# Fitting a nanobody to a YlmC/YmxH family sporulation protein

The surface covered by the binder in this example was a patch of β-strands and adjoining loops on a YlmC/YmxH family sporulation protein from Bacillaceae. Like many protein surfaces, it mixed hydrophobic side chains with charged ones.

Target sequence: MRLRDISSREVIDRSHGQKLGTPGALDVVIDETTGSIKEFVFPTSPALPFKKRQKEWSVPWDNIEQIGEDFIIIRS

Starting nanobody sequence: QVQLQESGGGLVQPGGSLRLSCAASGFTFSDYHMSWVRQAPEKGLEWVSTISKSSSEKYYKDSVKGRFTVSRDNAKNTLYLQMNSLKPEDAAQYYCARDEYTSDGFTYDEDYLRGQGTQVTVSS

Predicted complex (target, then binder):
Amino acid sequence: MRLRDISSREVIDRSHGQKLGTPGALDVVIDETTGSIKEFVFPTSPALPFKKRQKEWSVPWDNIEQIGEDFIIIRS
Amino acid sequence: QVQLQESGGGLVQPGGSLRLSCAASGFTFSDYHMSWVRQAPEKGLEWVSTISKSSSEKYYKDSVKGRFTVSRDNAKNTLYLQMNSLKPEDAAQYYCARDEYTSDGFTYDEDYLRGQGTQVTVSS
Repeated sequence: MRLRDISSREVIDRSHGQKLGTPGALDVVIDETTGSIKEFVFPTSPALPFKKRQKEWSVPWDNIEQIGEDFIIIRS
Repeated sequence: QVQLQESGGGLVQPGGSLRLSCAASGFTFSDYHMSWVRQAPEKGLEWVSTISKSSSEKYYKDSVKGRFTVSRDNAKNTLYLQMNSLKPEDAAQYYCARDEYTSDGFTYDEDYLRGQGTQVTVSS
């Protein structure tokens, strides 16, 4: 599984019933001691040239329920 | 012209069942993932369920999992939602929605192509 492959998948929060969109710029936070993934970082809104992003959104790895072929399912 | 038409809503008692249908036209239905979303009064749109284009993946909001079943018939261009064990909190306008596909860039927080909806009312 490659990070660029999952950045095109649609994120769904099944706890709150939200389709959050496709992350155009998926990032991760890594524990530099162990190399383990701690969090996925998703944009919650598009970046606009004249506006600050409203929020970047970090999801702990434990809250990623499933990575499907076309979808990422989270619980928040 | 792309069109989605929901039907099958109505008034039911708690614990009752309804089956919603969504007739699709004007596009190649089998090429798109489809979703059900709902809106209660004074609330935003809430995602309920998604089914992949081949039906190989089905996902549900936590509060409806085990009670609702999404399905589709690609030969009939129709999306379905079987709703069992209905609760007052399920009362809403239900919309079928075509998931938009993009190869690059941003996508939307919610489906923007949807029908007029069908009302589900649950009252004791």

All structures and outcomes here were computed, so better and worse describe predicted interfaces rather than measured affinities. Residues are numbered sequentially along each chain, not by an antibody scheme. Each candidate was made from, and compared with, the reference, meaning the best design up to that point. The first reference was the starting nanobody, which could not be placed reliably on the target.

## CDR2 and the base of CDR3

The substitution D99N, in CDR3, was predicted to leave binding about the same. It removed a negative charge while preserving size, but neither version had a dependable position on the target, and it was not kept.

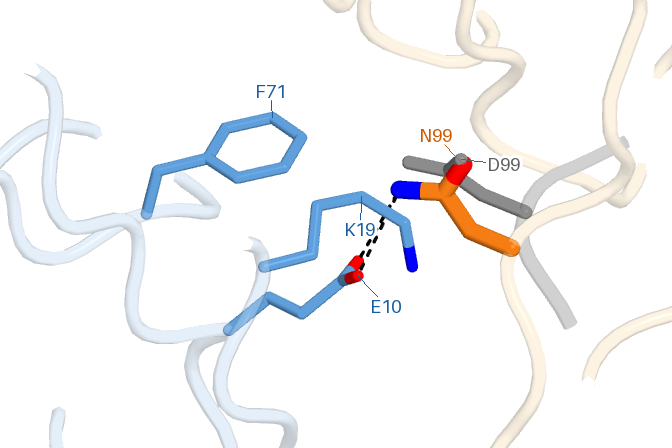
D99N with target Glu10, Lys19 and Phe71, showing the old side chain in gray, the new one in orange and target residues in blue. Throughout, dashed lines are the polar contacts of just the one model drawn; the text counts only contacts that most of the models share.

The E57K + D99Y candidate was predicted to bind worse. It reversed a charge in CDR2 and put an aromatic ring in CDR3. Its placement remained uncertain, so no contacts could explain the decline.

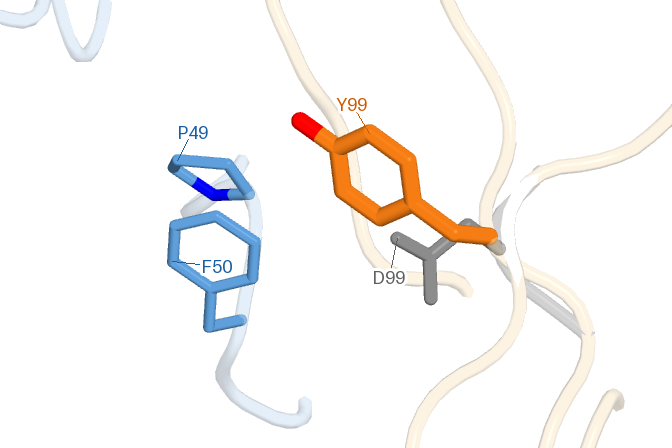
D99Y with target Pro49 and Phe50, the old binder superimposed on the new pose.

## The middle of CDR3 and its surroundings

T107G + D109N, both in CDR3, was expected to enhance affinity greatly. A well-defined complex emerged, in which the backbone of binder Gly107 hydrogen-bonded to the backbones of target Leu20 and Ala47, while binder Asn109 only grazed target Gln18 and Lys19. Glycine's flexibility and lack of a side chain may have let the main chains approach, although removing the charge at 109 could also have helped. The pair was carried forward as the reference.

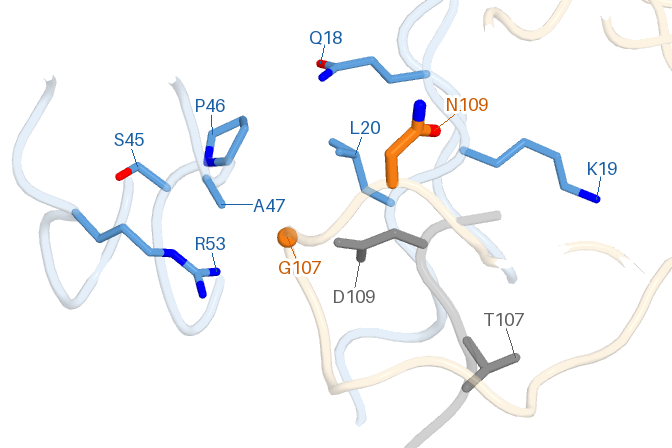
T107G + D109N with target Gln18, Lys19, Leu20 and Ala47, the old binder superimposed on the new pose.

G107P + E110Y was predicted to diminish binding. Proline has no backbone NH to donate, and Pro107 rested against target Leu20 and Thr44 without glycine's hydrogen bonds. Binder Glu110, though near target Glu10, had formed a salt bridge and a backbone hydrogen bond with target Lys19; tyrosine offered only packing against Lys19 and Leu20. Binder Phe106 and Tyr108 also lost touch with target Pro43 and Ala47, respectively.

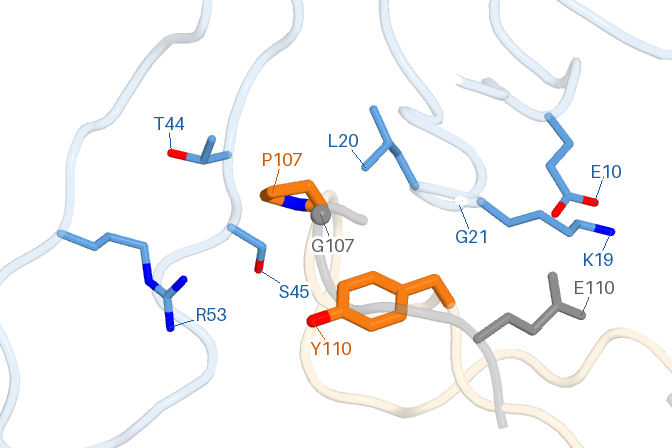
G107P + E110Y with target Glu10, Lys19, Leu20 and Thr44.

Far worse binding was predicted for T50Y + G107L. Thr50, in CDR2, had lain against target Phe71, and binder Gly107 against the target's backbone. With both enlarged, the nanobody no longer docked convincingly, perhaps because of crowding at either site.

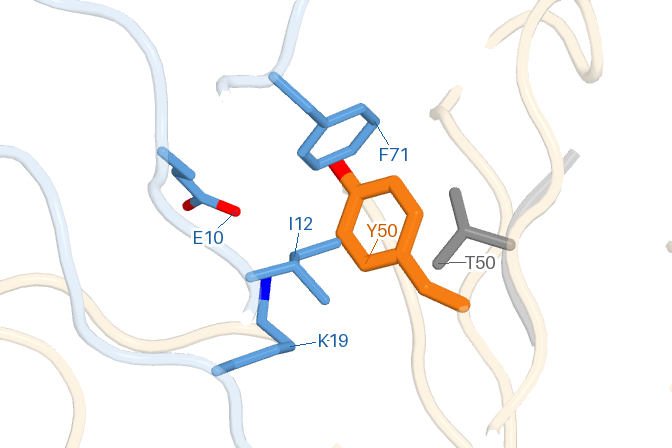
T50Y with target Glu10, Ile12, Lys19 and Phe71.

Y112Q, at the end of CDR3, was expected to reduce affinity sharply. The tyrosine had leaned on target Lys19, whereas glutamine scarcely reached it. Binder residues 106 to 108 also lost their contacts with target Pro43 and Ala47, suggesting that the tyrosine both covered the lysine and supported the shape of CDR3.

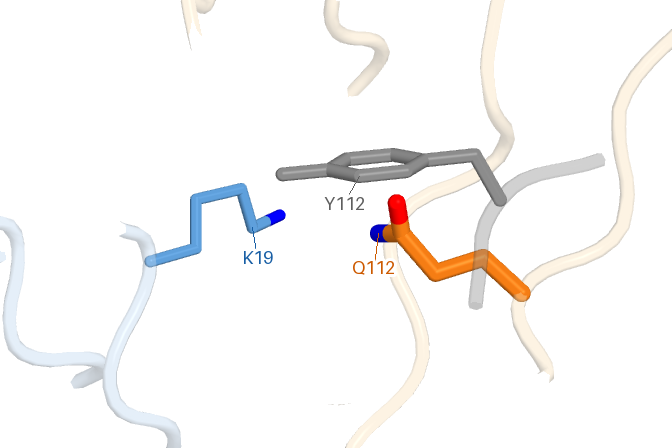
Y112Q with target Lys19.

The N109T + Y112F candidate was predicted to bind worse. Thr109 merely brushed target Lys19, and Phe112 made no lasting target contact. Binder Phe106 exchanged target Pro43 for Pro46, and CDR3 again released target Ala47. A ring alone may not suffice at 112, although the change at 109 confounded that inference.

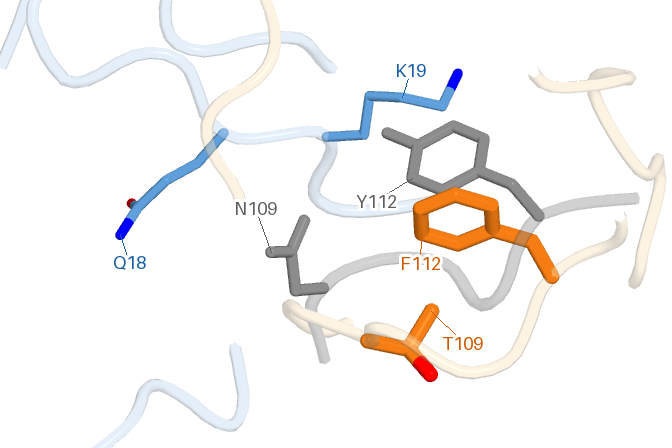
N109T + Y112F with target Gln18 and Lys19.

## Charged and aromatic contacts of the loops

S56P + D99G was predicted to diminish binding severely. In the reference, Ser56 of CDR2 lightly touched target Glu69, and binder Asp99 formed a salt bridge with target Lys19 despite the nearby negative charge of target Glu10. The candidate had no reliable placement, which could reflect the missing bridge or altered backbone flexibility at either site.

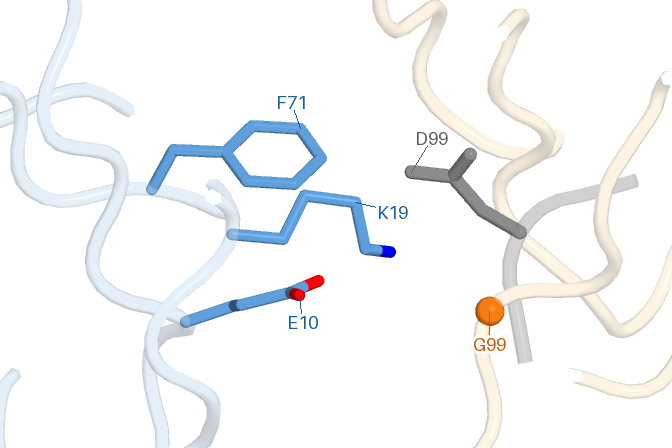
D99G with target Glu10, Lys19 and Phe71.

Reduced affinity was expected from Y108W + N109W. Binder Tyr108 had nestled against target Ala47 and Arg53, hydrogen-bonding to the arginine. Trp108 lay instead on target Leu48 and Pro49, and Trp109 on Lys19. Binder Thr50 and Phe106 gained contacts, but Gly107 lost its backbone hydrogen bonds. The larger rings seemed to find new packing at the cost of displacing the loop.

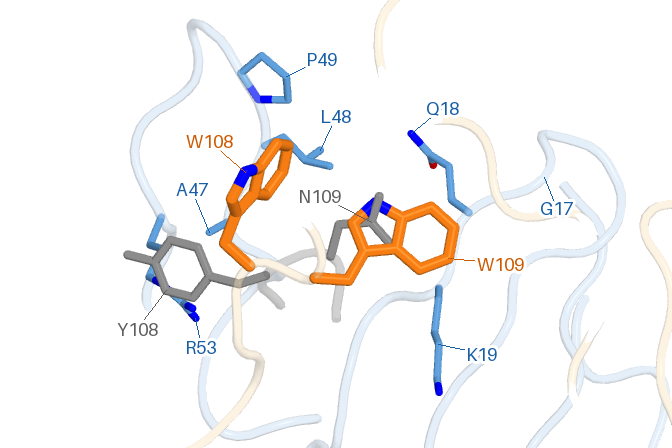
Y108W + N109W with target Lys19, Ala47, Leu48, Pro49 and Arg53.

With G107I + Y108L, the nanobody was predicted to bind far worse. No trustworthy complex remained. A β-branched residue at 107 may have obstructed backbone pairing, and leucine's side chain could not hydrogen-bond to target Arg53, but the effects were not separable.

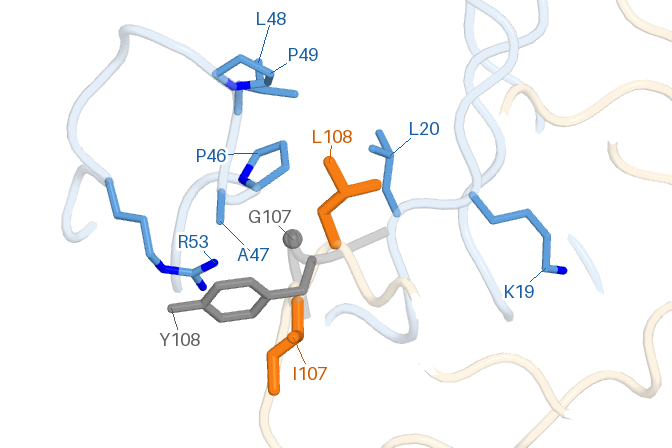
G107I + Y108L with target Leu20, Ala47 and Arg53.

S56K + D99N was expected to reduce affinity greatly. The defined binding mode disappeared, even though lysine at 56 might have complemented target Glu69. Neutral asparagine could not keep the salt bridge to target Lys19. D99N had made little difference earlier, possibly because there had been no settled interface to lose, though Lys56 may also have been responsible here.

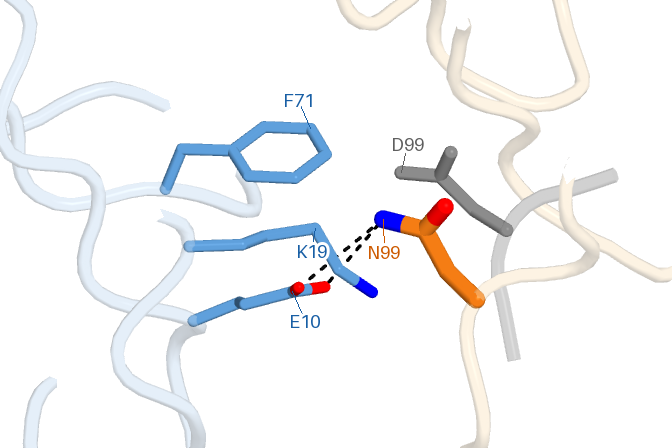
D99N with target Glu10, Lys19 and Phe71.

## CDR2 against the target's strands

T50I was predicted to boost binding. Threonine had contacted target Phe71; isoleucine kept that contact and also reached target Ile12. Both residues are β-branched, so exchanging a hydroxyl for an ethyl group probably filled out this hydrophobic patch with little disturbance. This candidate became the reference, retaining Gly107 and Asn109.

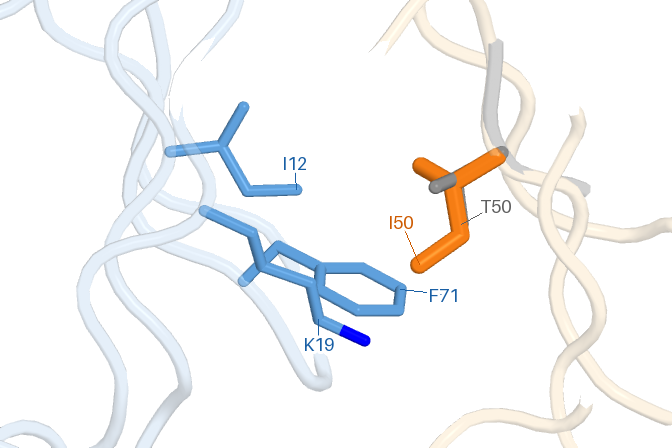
T50I with target Ile12, Lys19 and Phe71.

## CDR3 across the target's loops and adjoining strand

I50T + F106G was predicted to bind far worse. Binder Phe106 had sat among target Val11, Leu20, Gly21, Thr22, Pro23, Phe42 and Pro43, its backbone hydrogen-bonded to Thr44 and Arg53. The candidate could not be positioned with confidence. Because the previous reference had docked with Thr50, the loss of a defined complex pointed to F106G, which presumably left this largely hydrophobic pocket empty.

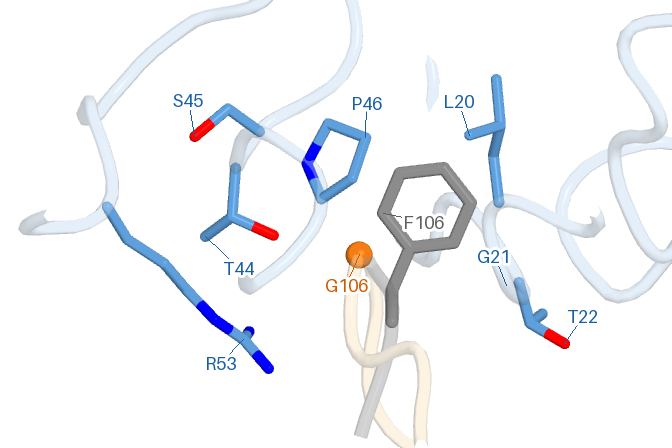
F106G with target Leu20, Gly21, Thr22, Thr44 and Arg53.

A large reduction in affinity was expected for T102M + F106L. The backbone of Met102 hydrogen-bonded to target Thr22, where threonine had made no persistent contact. Leu106 occupied much of the pocket and reached target Trp57, but gave up Gly21, Pro43 and the bond to Thr44. Despite other new hydrogen bonds, binder Gly107 and Tyr108 lost target Ala47, and Tyr108 its bond to Arg53. Hydrophobicity at 106 may therefore be insufficient without phenylalanine's shape, although Met102 could have contributed.

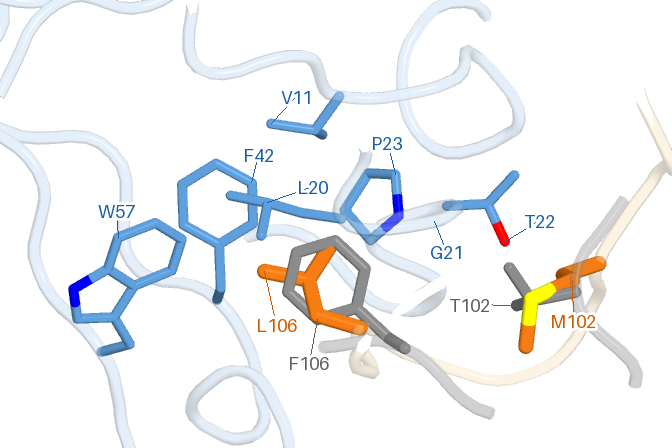
T102M + F106L with target Val11, Leu20, Thr22, Pro23, Phe42 and Trp57.

Y108F was predicted to diminish binding. Without its hydroxyl, the residue lost target Arg53 and lay against target Gln18. Its backbone replaced that of binder Gly107 in bonding to target Ala47, while binder Phe106 lost target Pro43 and Thr44 and gained Trp57. The hydroxyl thus appeared to help hold the loop in register.

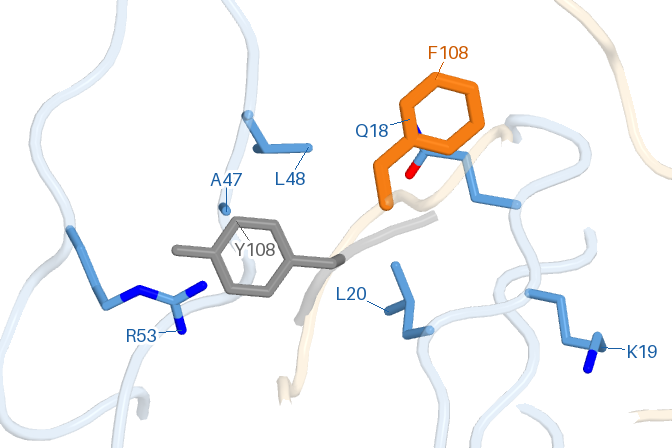
Y108F with target Gln18, Ala47 and Arg53.

D104L + D111W was expected to enhance affinity. Neither aspartate had engaged the target consistently, nor did Leu104. Trp111, however, settled against target Lys19, and binder Asn109 made firmer contact with target Gln18. An indole suits lysine's long aliphatic chain, but removing two negative charges may also have mattered, so the credit belonged to the pair. Both were kept.

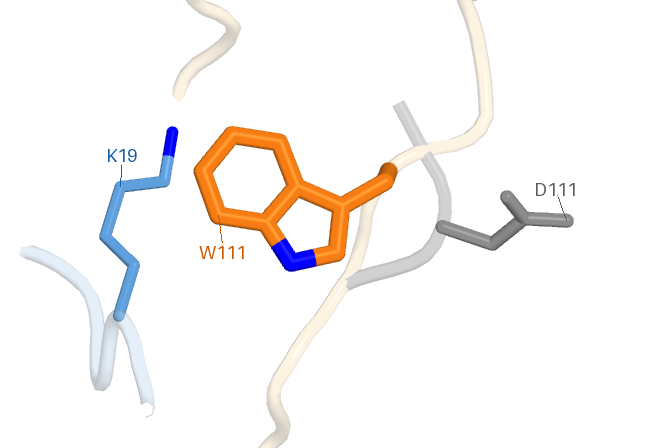
D111W with target Lys19.

## The interface as a whole

The best design carried T50I + D104L + T107G + D109N + D111W. It had a confidently modelled interface and was predicted to bind far better than the start.

Final sequence: QVQLQESGGGLVQPGGSLRLSCAASGFTFSDYHMSWVRQAPEKGLEWVSIISKSSSEKYYKDSVKGRFTVSRDNAKNTLYLQMNSLKPEDAAQYYCARDEYTSLGFGYNEWYLRGQGTQVTVSS

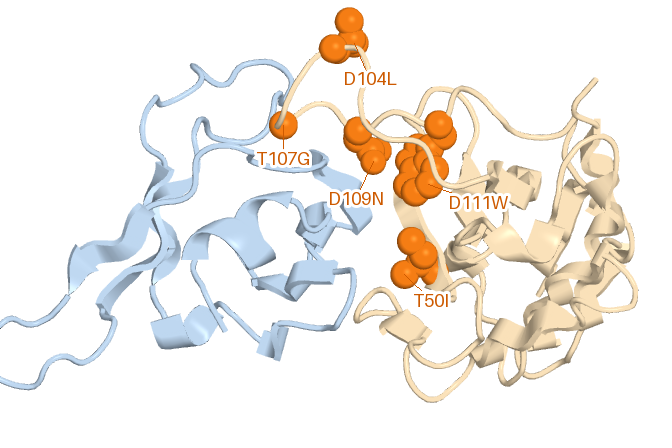
The final complex, with the target in pale blue, the binder in pale orange and side chains that differ from the start as orange spheres.

Several untested binder residues broadened the interface. Trp47 covered target Ile12, Arg14, Gly17 and Gln18; His33 and Tyr59 met target Phe71; and Asp62 formed salt bridges with target Arg14 and Arg75.

Above all, the predictions favored a Phe106–Gly107–Tyr108 segment in CDR3: a phenyl ring for the hydrophobic pocket, glycine for close backbone pairing, and a hydroxyl-bearing ring for target Arg53. They also favored a medium-sized aliphatic residue at binder position 50, facing target Ile12 and Phe71. Around target Lys19, they preferred a binder with an acid at 99, asparagine at 109, tryptophan at 111 and tyrosine at 112. The first three preferences rested on paired substitutions, and Tyr112 was not among the final direct contacts.

The changes to avoid were those that accompanied weaker predicted binding: shrinking Phe106, adding a side chain at 107, replacing Tyr108 or Tyr112, or removing the acids that bridged to target Lys19. New contacts elsewhere did not compensate when the central CDR3 segment lost its hold on target Ala47.